Minibinder variants against Sinorhizobium medicae ribosomal protein uS19

The starting design is an 85-residue minibinder that lays its β-strands across helices and loops of its target, small ribosomal subunit protein uS19 from Sinorhizobium medicae.

Target sequence: MARSVWKGPFVDGYLLKKAEKVREGGRNEVIKMWSRRSTILPQFVGLTFGVYNGNKHVPVSVSEEMVGHKFGEFAPTRTYYGHGADKKAKRK

Starting design: DPIFLSHIKAKKGDKLIKILVSFTPKKGNGYISYTWIQIGKKELFFERKIKKNLSKKEVEKIVDRIVEKIEKKYGKFEYEEIEIT

The two are predicted to dock like this:
């Protein structure tokens, strides 16, 4: 049985520092990050993050509705086989 | 040191009210608090430095004070959700 472990908010420290610097210097810069598990905080609203999904950094512009969710929720990992591939699909 | 996040949703008449407060630890000691407030279409944003470490109960008291100050200016709100994590 998989058990859900609830924890309070977590944010990687490097992300807090990066976001602070961008906010002070201007808001146009995309913040590359890998911390999919970090919670979106109010100070991140209006900023854009490049959230790694295992393959590339997906641009995620933060709005207030996203606060309390995790960054990874908005940069899904991709498993995609629908691209014209149906003609070679295998039976299981 | 833990991070705290408060999420408050409310109404005043037809206006939607949203108050978001985070508490992030500073290196050394203390906290930085960020408050984002929506009152209808009006948005406000505050940053405050707190020179001590905080418990959840102390965070709850600080959030209560923030809400009280807002209500003093804008009138009492009808609360729909209150959450501190």
């Amino acid at each position: 049985m998989a058990r859900s472990v609830w924890k309070g908010p977590f944010v990687d420290g490097y992300l807090l520092k990066k976001a602070e610097k961008v906010r002070e210097g201007g808001r146009n810069e995309v913040i590359k990050m890998w911390s999919r598990r970090s919670t979106i905080l109010p100070q991140f609203v209006g900023l854009t993050f490049g959230v790694y999904n295992g393959n590339k950094h997906v641009p995620v512009s933060v709005s207030e509705e996203m606060v309390g969710h995790k960054f990874g929720e908005f940069a899904p990992t991709r498993t995609y086989y629908g691209h014209g591939a149906d003609k070679k699909a295998k039976r299981k | 040191d833990p991070i705290f996040l408060s999420h408050i949703k409310a109404k005043k008449g037809d206006k939607l009210i949203k108050i978001l407060v985070s508490f992030t630890p500073k290196k050394g000691n203390g906290y930085i608090s960020y408050t984002w407030i929506q009152i209808g279409k009006k948005e406000l944003f505050f940053e405050r430095k707190i020179k001590k470490n905080l418990s959840k109960k102390e965070v709850e008291k600080i959030v209560d004070r923030i809400v009280e100050k807002i209500e003093k200016k804008y009138g009492k709100f009808e609360y729909e959700e209150i959450e501190i994590t």

At the center of the interface, binder Leu5 and Leu20 rest against target Pro42 and Val67, while binder Ser22 touches Pro42 and hydrogen-bonds to target Gln43. Binder Tyr34 and Phe45 cover target Arg23 and Gln43, and binder Thr24 meets target Leu16. Binder Lys18 and Trp36 lie against target Glu64. Near the target's N-terminus, binder Ile3 contacts Pro9 and Val11, and binder Thr85 contacts Trp6 and Pro9.

All structures here, and all effects at the interface, are computed rather than measured. Each candidate carries one or more binder mutations and is compared with the best design so far, from which it is made.

1. Tyr34Gln is strongly disfavored by the calculation. The tyrosine, on strand 3, lies against target Arg23 and Gln43, and with glutamine there the binder has no reliable placement. A flexible amide may be a poor substitute for the ring on this patch, though the uncertain structure cannot show why. The starting design is kept.

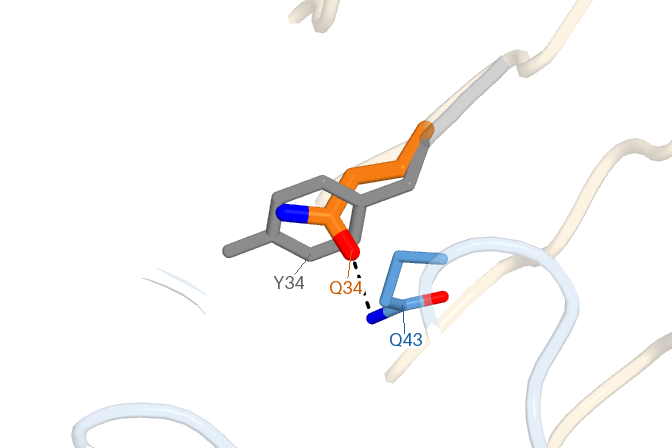
Tyr34Gln near target Gln43, with the old binder laid onto the new pose, the old side chain gray, the new one orange and the target blue. Here and below, any dashes link polar atoms that lie close in one sampled model; the discussion ignores those that don't recur across predictions.

2. Leu5Trp/Leu20His/Thr85Ile gives a large predicted loss. Both leucines that cover target Pro42 and Val67 are replaced, as is the threonine beside target Trp6 and Pro9, and the docking becomes uncertain. A bulky indole and a polar imidazole plausibly fit the small nonpolar patch badly, but the effects of the three mutations cannot be separated.

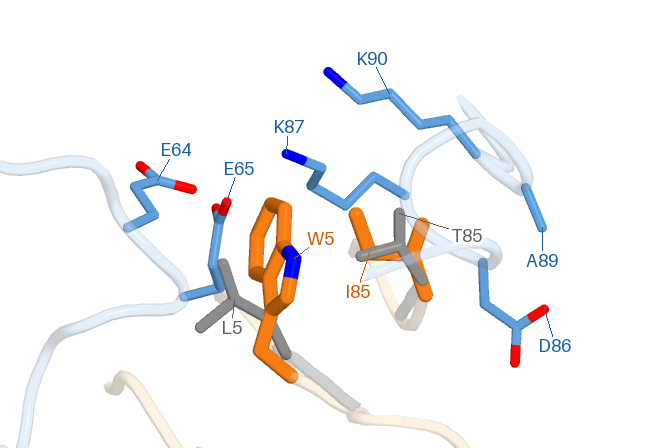
Leu5Trp and Thr85Ile with target Glu64, Glu65, Asp86, Lys87, Ala89 and Lys90, the old binder overlaid on the new pose.

3. Tyr34Leu is a far poorer predicted binder than the starting design. Leucine offers a nonpolar surface in place of the ring that meets target Arg23 and Gln43, yet no dependable complex results. Hydrophobicity alone does not seem to be what this position needs.

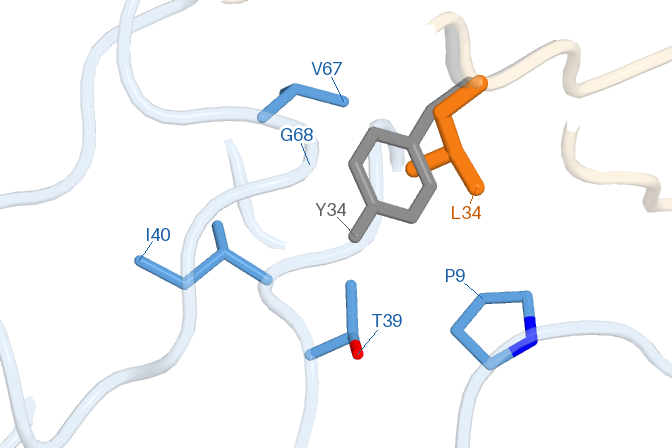
Tyr34Leu, old binder superposed on the new pose, with target Pro9, Thr39, Ile40, Val67 and Gly68.

4. Ile3Tyr/Leu5Tyr/Glu47Phe underperforms badly in silico. Aromatic rings replace the loop isoleucine on target Pro9 and Val11, the strand 1 leucine on target Pro42 and Val67, and a strand 4 glutamate that has no consistent partner. The resulting pose cannot be trusted. Crowding at the two aliphatic sites is a possible cause.

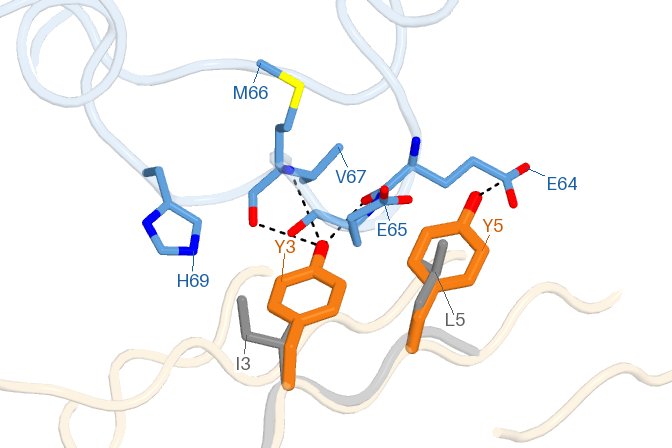
Ile3Tyr and Leu5Tyr in an overlay of the binders, with target Glu64, Glu65, Met66, Val67 and His69.

5. Ser22Phe/Tyr34His/Trp36Arg is predicted to be highly deleterious. It removes the hydroxyl that bonds to target Gln43, shrinks the ring over target Arg23 and Gln43, and replaces the indole beside target Glu64. Arginine could in principle pair with that glutamate, but the binder finds no convincing position, and no single mutation can be blamed.

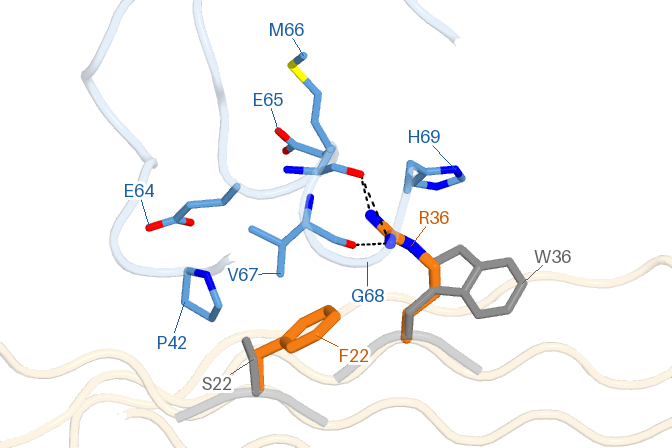
Trp36Arg and Ser22Phe, binders superposed, with target Pro42 and the stretch from Glu64 to His69.

6. For Leu5Phe/Lys18Arg/Thr24Arg, the predicted loss is large. The original side chains contact target Pro42 and Val67, Glu64, and Leu16, respectively. All three replacements are bigger, and one brings a charge to the site facing nonpolar Leu16. Either feature might disturb the fit, but the new complex is too uncertain to tell. The starting design remains the best design so far.

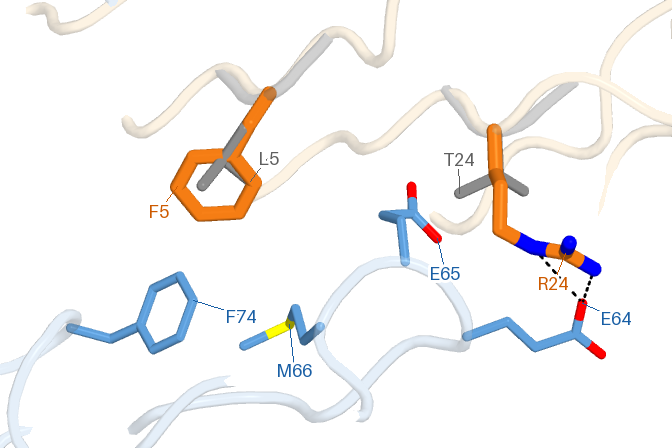
Leu5Phe and Thr24Arg, binders overlaid, with target Glu64, Glu65, Met66 and Phe74.

7. Thr85Arg is favored by the calculation. At the binder's C-terminus, on strand 5, arginine gives up the threonine's contact with target Trp6, keeps the one with Pro9 and adds a hydrogen bond to the backbone of target Gly68. Its long side chain probably helps by delivering a donor to a carbonyl beyond threonine's reach. The mutation is carried forward.

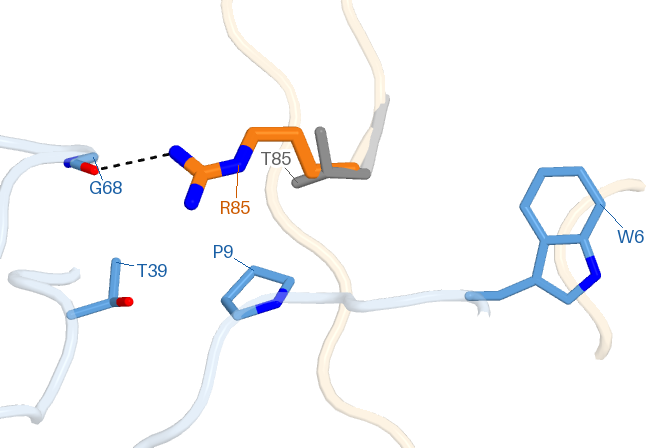
Thr85Arg with target Trp6, Pro9, Thr39 and Gly68.

8. Gln38His makes a poorer predicted binder than the Thr85Arg design. Either side chain at this strand 3 position only grazes target Glu64, so the local contacts do not explain the result. Elsewhere, binder Ser22 and Thr24 lose touch with target Leu41 and Leu16, respectively, and binder Tyr34 loses a hydrogen bond to target Arg23. A new salt bridge from binder Lys26 to target Glu20 and a contact between binder Lys56 and target Trp6 apparently do not compensate.

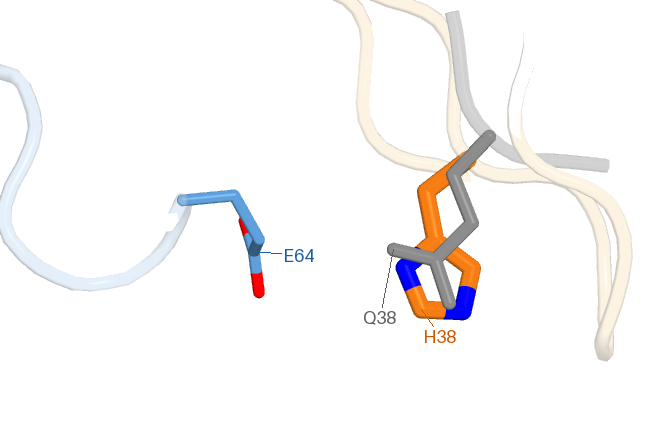
Gln38His beside target Glu64.

9. Tyr34Thr is predicted to be roughly neutral. Threonine still touches target Gln43 but loses the tyrosine's packing and hydrogen bond with target Arg23, while binder Leu5 picks up target Pro9. The ring is therefore dispensable in this design. Threonine's preference for β-strands might distinguish it from glutamine and leucine, although candidates 1 and 3 also lack Arg85. Tyr34 stays.

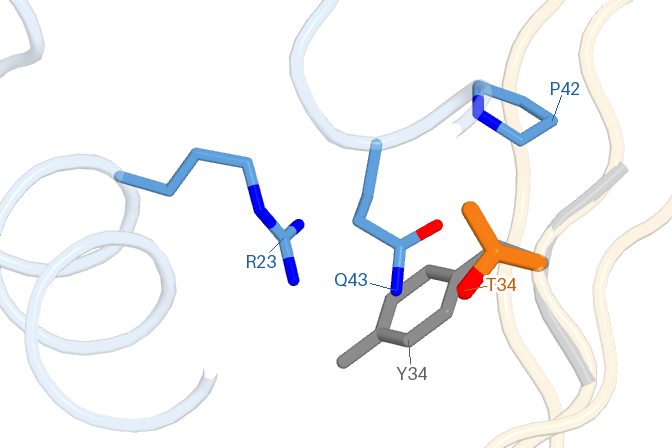
Tyr34Thr with target Arg23, Pro42 and Gln43.

10. Leu20Tyr is heavily disfavored by the calculation. From strand 2, the leucine sits on target Pro42 and Val67, and with tyrosine the binder no longer settles into a credible pose. This single mutation suggests that the central patch needs a compact aliphatic partner and has little room for a long ring with a polar tip.

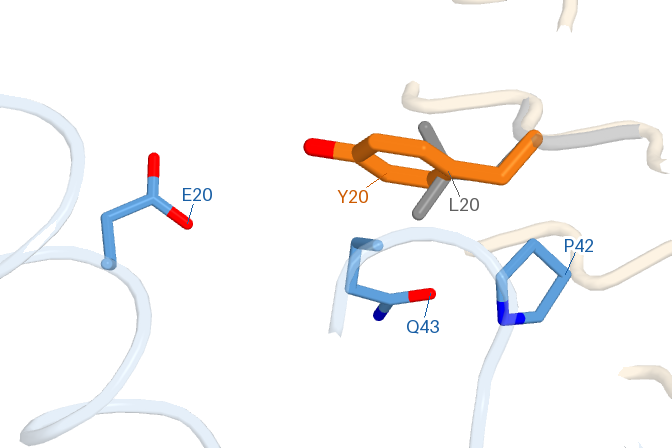
Leu20Tyr, old binder laid onto the new pose, with target Glu20, Pro42 and Gln43.

11. Gln38Arg outperforms the best design so far in silico. Where glutamine only brushes target Glu64, arginine forms a salt bridge with it. Length and positive charge together are the likely reason, which also fits the lack of benefit from the shorter, mostly uncharged histidine. Arg38 is carried forward alongside Arg85.

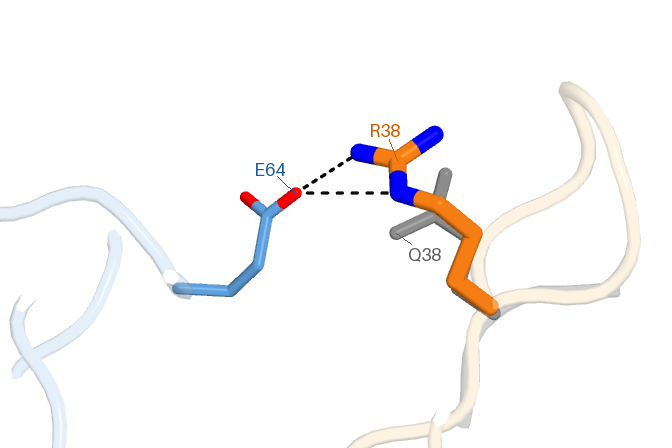
Gln38Arg beside target Glu64.

12. Phe4Tyr/Thr24Val/Trp36Leu brings a slight predicted gain. On strand 2, valine settles against target Leu16, which threonine only skims in the preceding design. On strand 3, leucine keeps the tryptophan's contacts with target Val45 and Glu64, and binder Lys18 gains packing and a salt bridge with Glu64. Meanwhile, binder position 4 loses target Trp6, and binder Tyr34 loses target Arg23. A better nonpolar match at Leu16 and more room around Glu64 may contribute, but no mutation is tested alone. All three are kept.

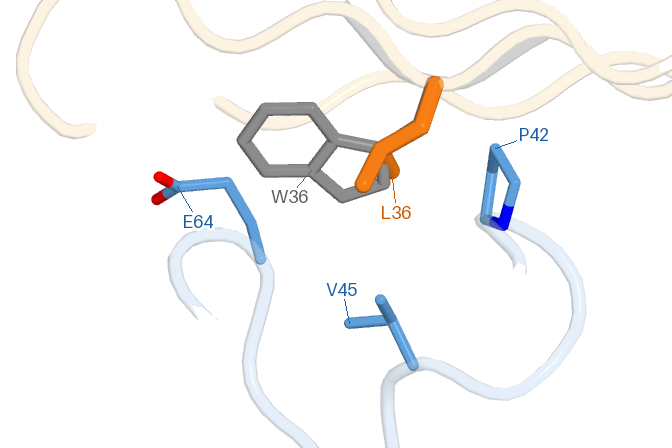
Trp36Leu with target Pro42, Val45 and Glu64.

13. Ser22Ile/Tyr34Asn/Arg85Val is a much poorer predicted binder. Isoleucine and valine cannot make the side-chain hydrogen bonds that binder Ser22 and Arg85 form with target Gln43 and Gly68, and the ring lying on Gln43 goes too. These losses may together account for the lack of a well-defined pose.

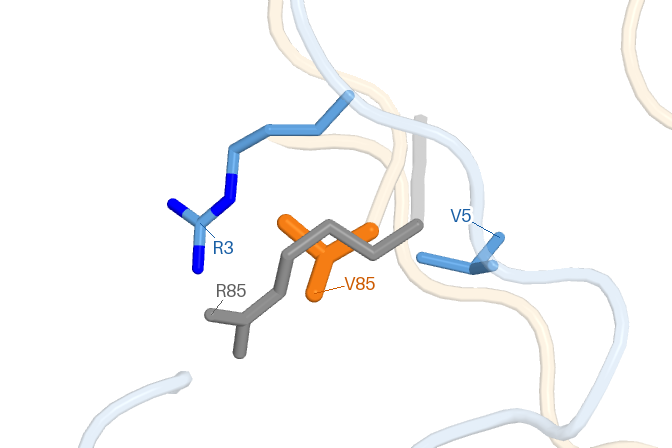
Arg85Val in an overlay of the binders, with target Arg3 and Val5.

14. Val21Gln is predicted to be deleterious. This strand 2 residue makes only marginal contact with target Pro42 before and after, so the effect looks indirect. Binder Val24 and Leu36 come away from target Leu16 and Glu64, and a salt bridge that binder Glu47 now makes with target Arg23 breaks. Binder Arg38 gains packing against Glu64, but binder Glu43 also approaches that like charge. Losing a strand-favoring valine may shift how the sheet sits. Val21 is retained.

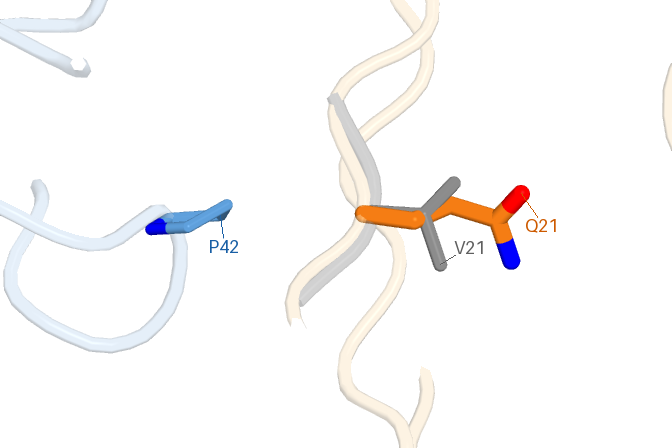
Val21Gln near target Pro42.

15. Ile32Lys slightly underperforms in silico. The strand 3 isoleucine has no regular target contact, whereas lysine forms a salt bridge with target Glu20. However, binder Glu47 loses its bridge to target Arg23 and lies near target Glu24, while binder Glu43 nears target Glu64. Binder Ser22 and Leu36 also lose contact with target Leu41 and Glu64, though binder Arg38 gains packing on the latter. The new ion pair seems to be outweighed by these changes, and it is not kept.

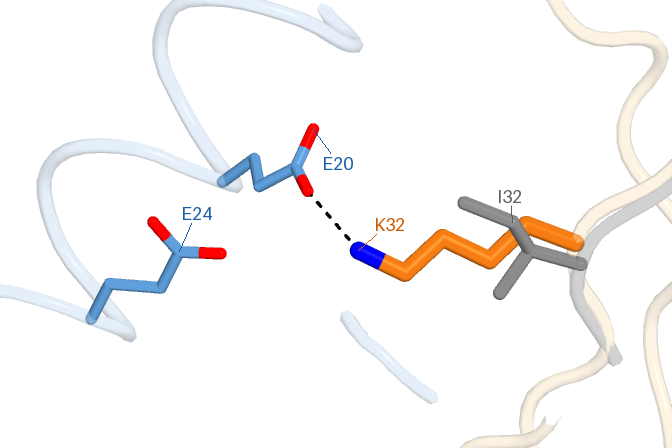
Ile32Lys with target Glu20 and Glu24.

16. Tyr34Leu, this time made on candidate 12, produces a large predicted loss. Here the tyrosine lies only against target Gln43, yet replacing it leaves the binder's placement in doubt. The agreement with candidate 3 suggests that leucine itself suits this polar neighborhood poorly, since the smaller, hydroxyl-bearing threonine is tolerated in candidate 9.

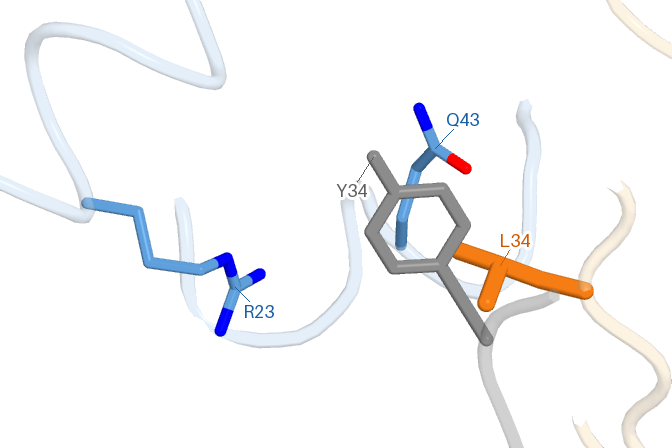
Tyr34Leu with target Arg23 and Gln43.

17. With Glu47Asn, the prediction is essentially unchanged. Asparagine gives up the strand 4 salt bridge to target Arg23 and finds no lasting partner. Binder Lys56 gains packing and a backbone hydrogen bond with target Ser4, and packing on target Glu64 passes from binder Lys18 to Arg38. The bridge may matter little, or these gains may offset its loss. Glu47 stays.

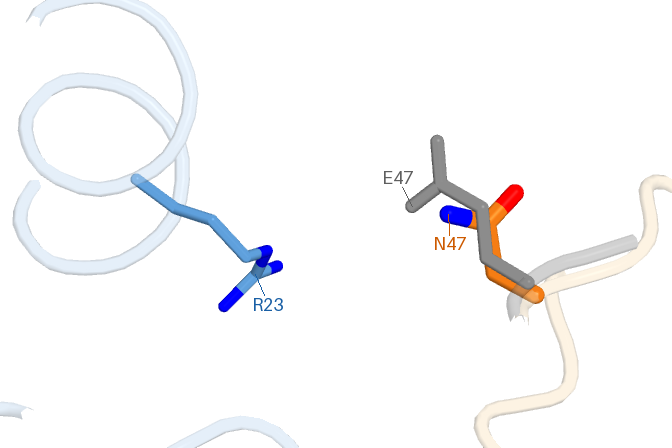
Glu47Asn near target Arg23.

The best design overall is candidate 12, which carries Phe4Tyr/Thr24Val/Trp36Leu/Gln38Arg/Thr85Arg relative to the start. It is a far better predicted binder than the starting design, and its interface is modelled with confidence.

Final design: DPIYLSHIKAKKGDKLIKILVSFVPKKGNGYISYTLIRIGKKELFFERKIKKNLSKKEVEKIVDRIVEKIEKKYGKFEYEEIEIR

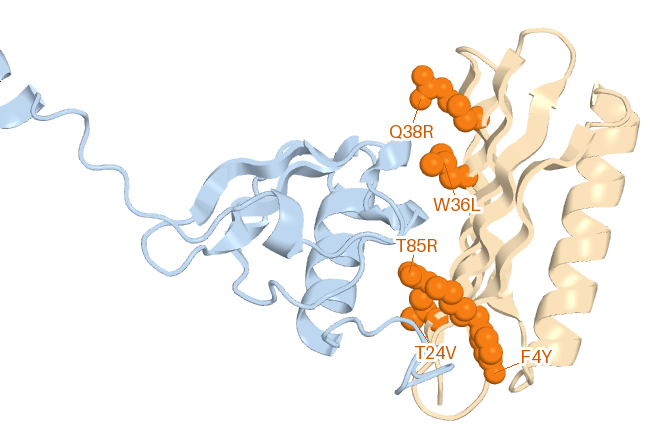
The whole final complex, with the target pale blue, the binder pale orange and the side chains that differ from the start as orange spheres.

Against this target, the predictions favor a sheet with compact side chains at its center: binder Leu5 and Leu20 on target Pro42 and Val67, and binder Ser22 hydrogen-bonded to target Gln43. Further nonpolar contacts surround them, with binder Ile3 on target Pro9 and Val11, Val24 on target Leu16, Leu36 on target Val45, and Phe45 along target Arg23 and Gln43. The clearest predicted gains come from long, basic side chains, Arg38 pairing with target Glu64 and Arg85 reaching the backbone of target Gly68. Binder Lys18 also pairs with Glu64. Binder position 34, beside target Gln43, accepts tyrosine or threonine.

The predictions disfavor leucine or glutamine at binder position 34, tyrosine at 20, glutamine at 21 and histidine at 38. Aromatic residues at 5 and larger residues at 22 also look risky, though they appear only in combination with other mutations. An added salt bridge is no guarantee of a predicted gain, particularly when existing packing is lost and the binder's acidic residues end up near target Glu24 or Glu64.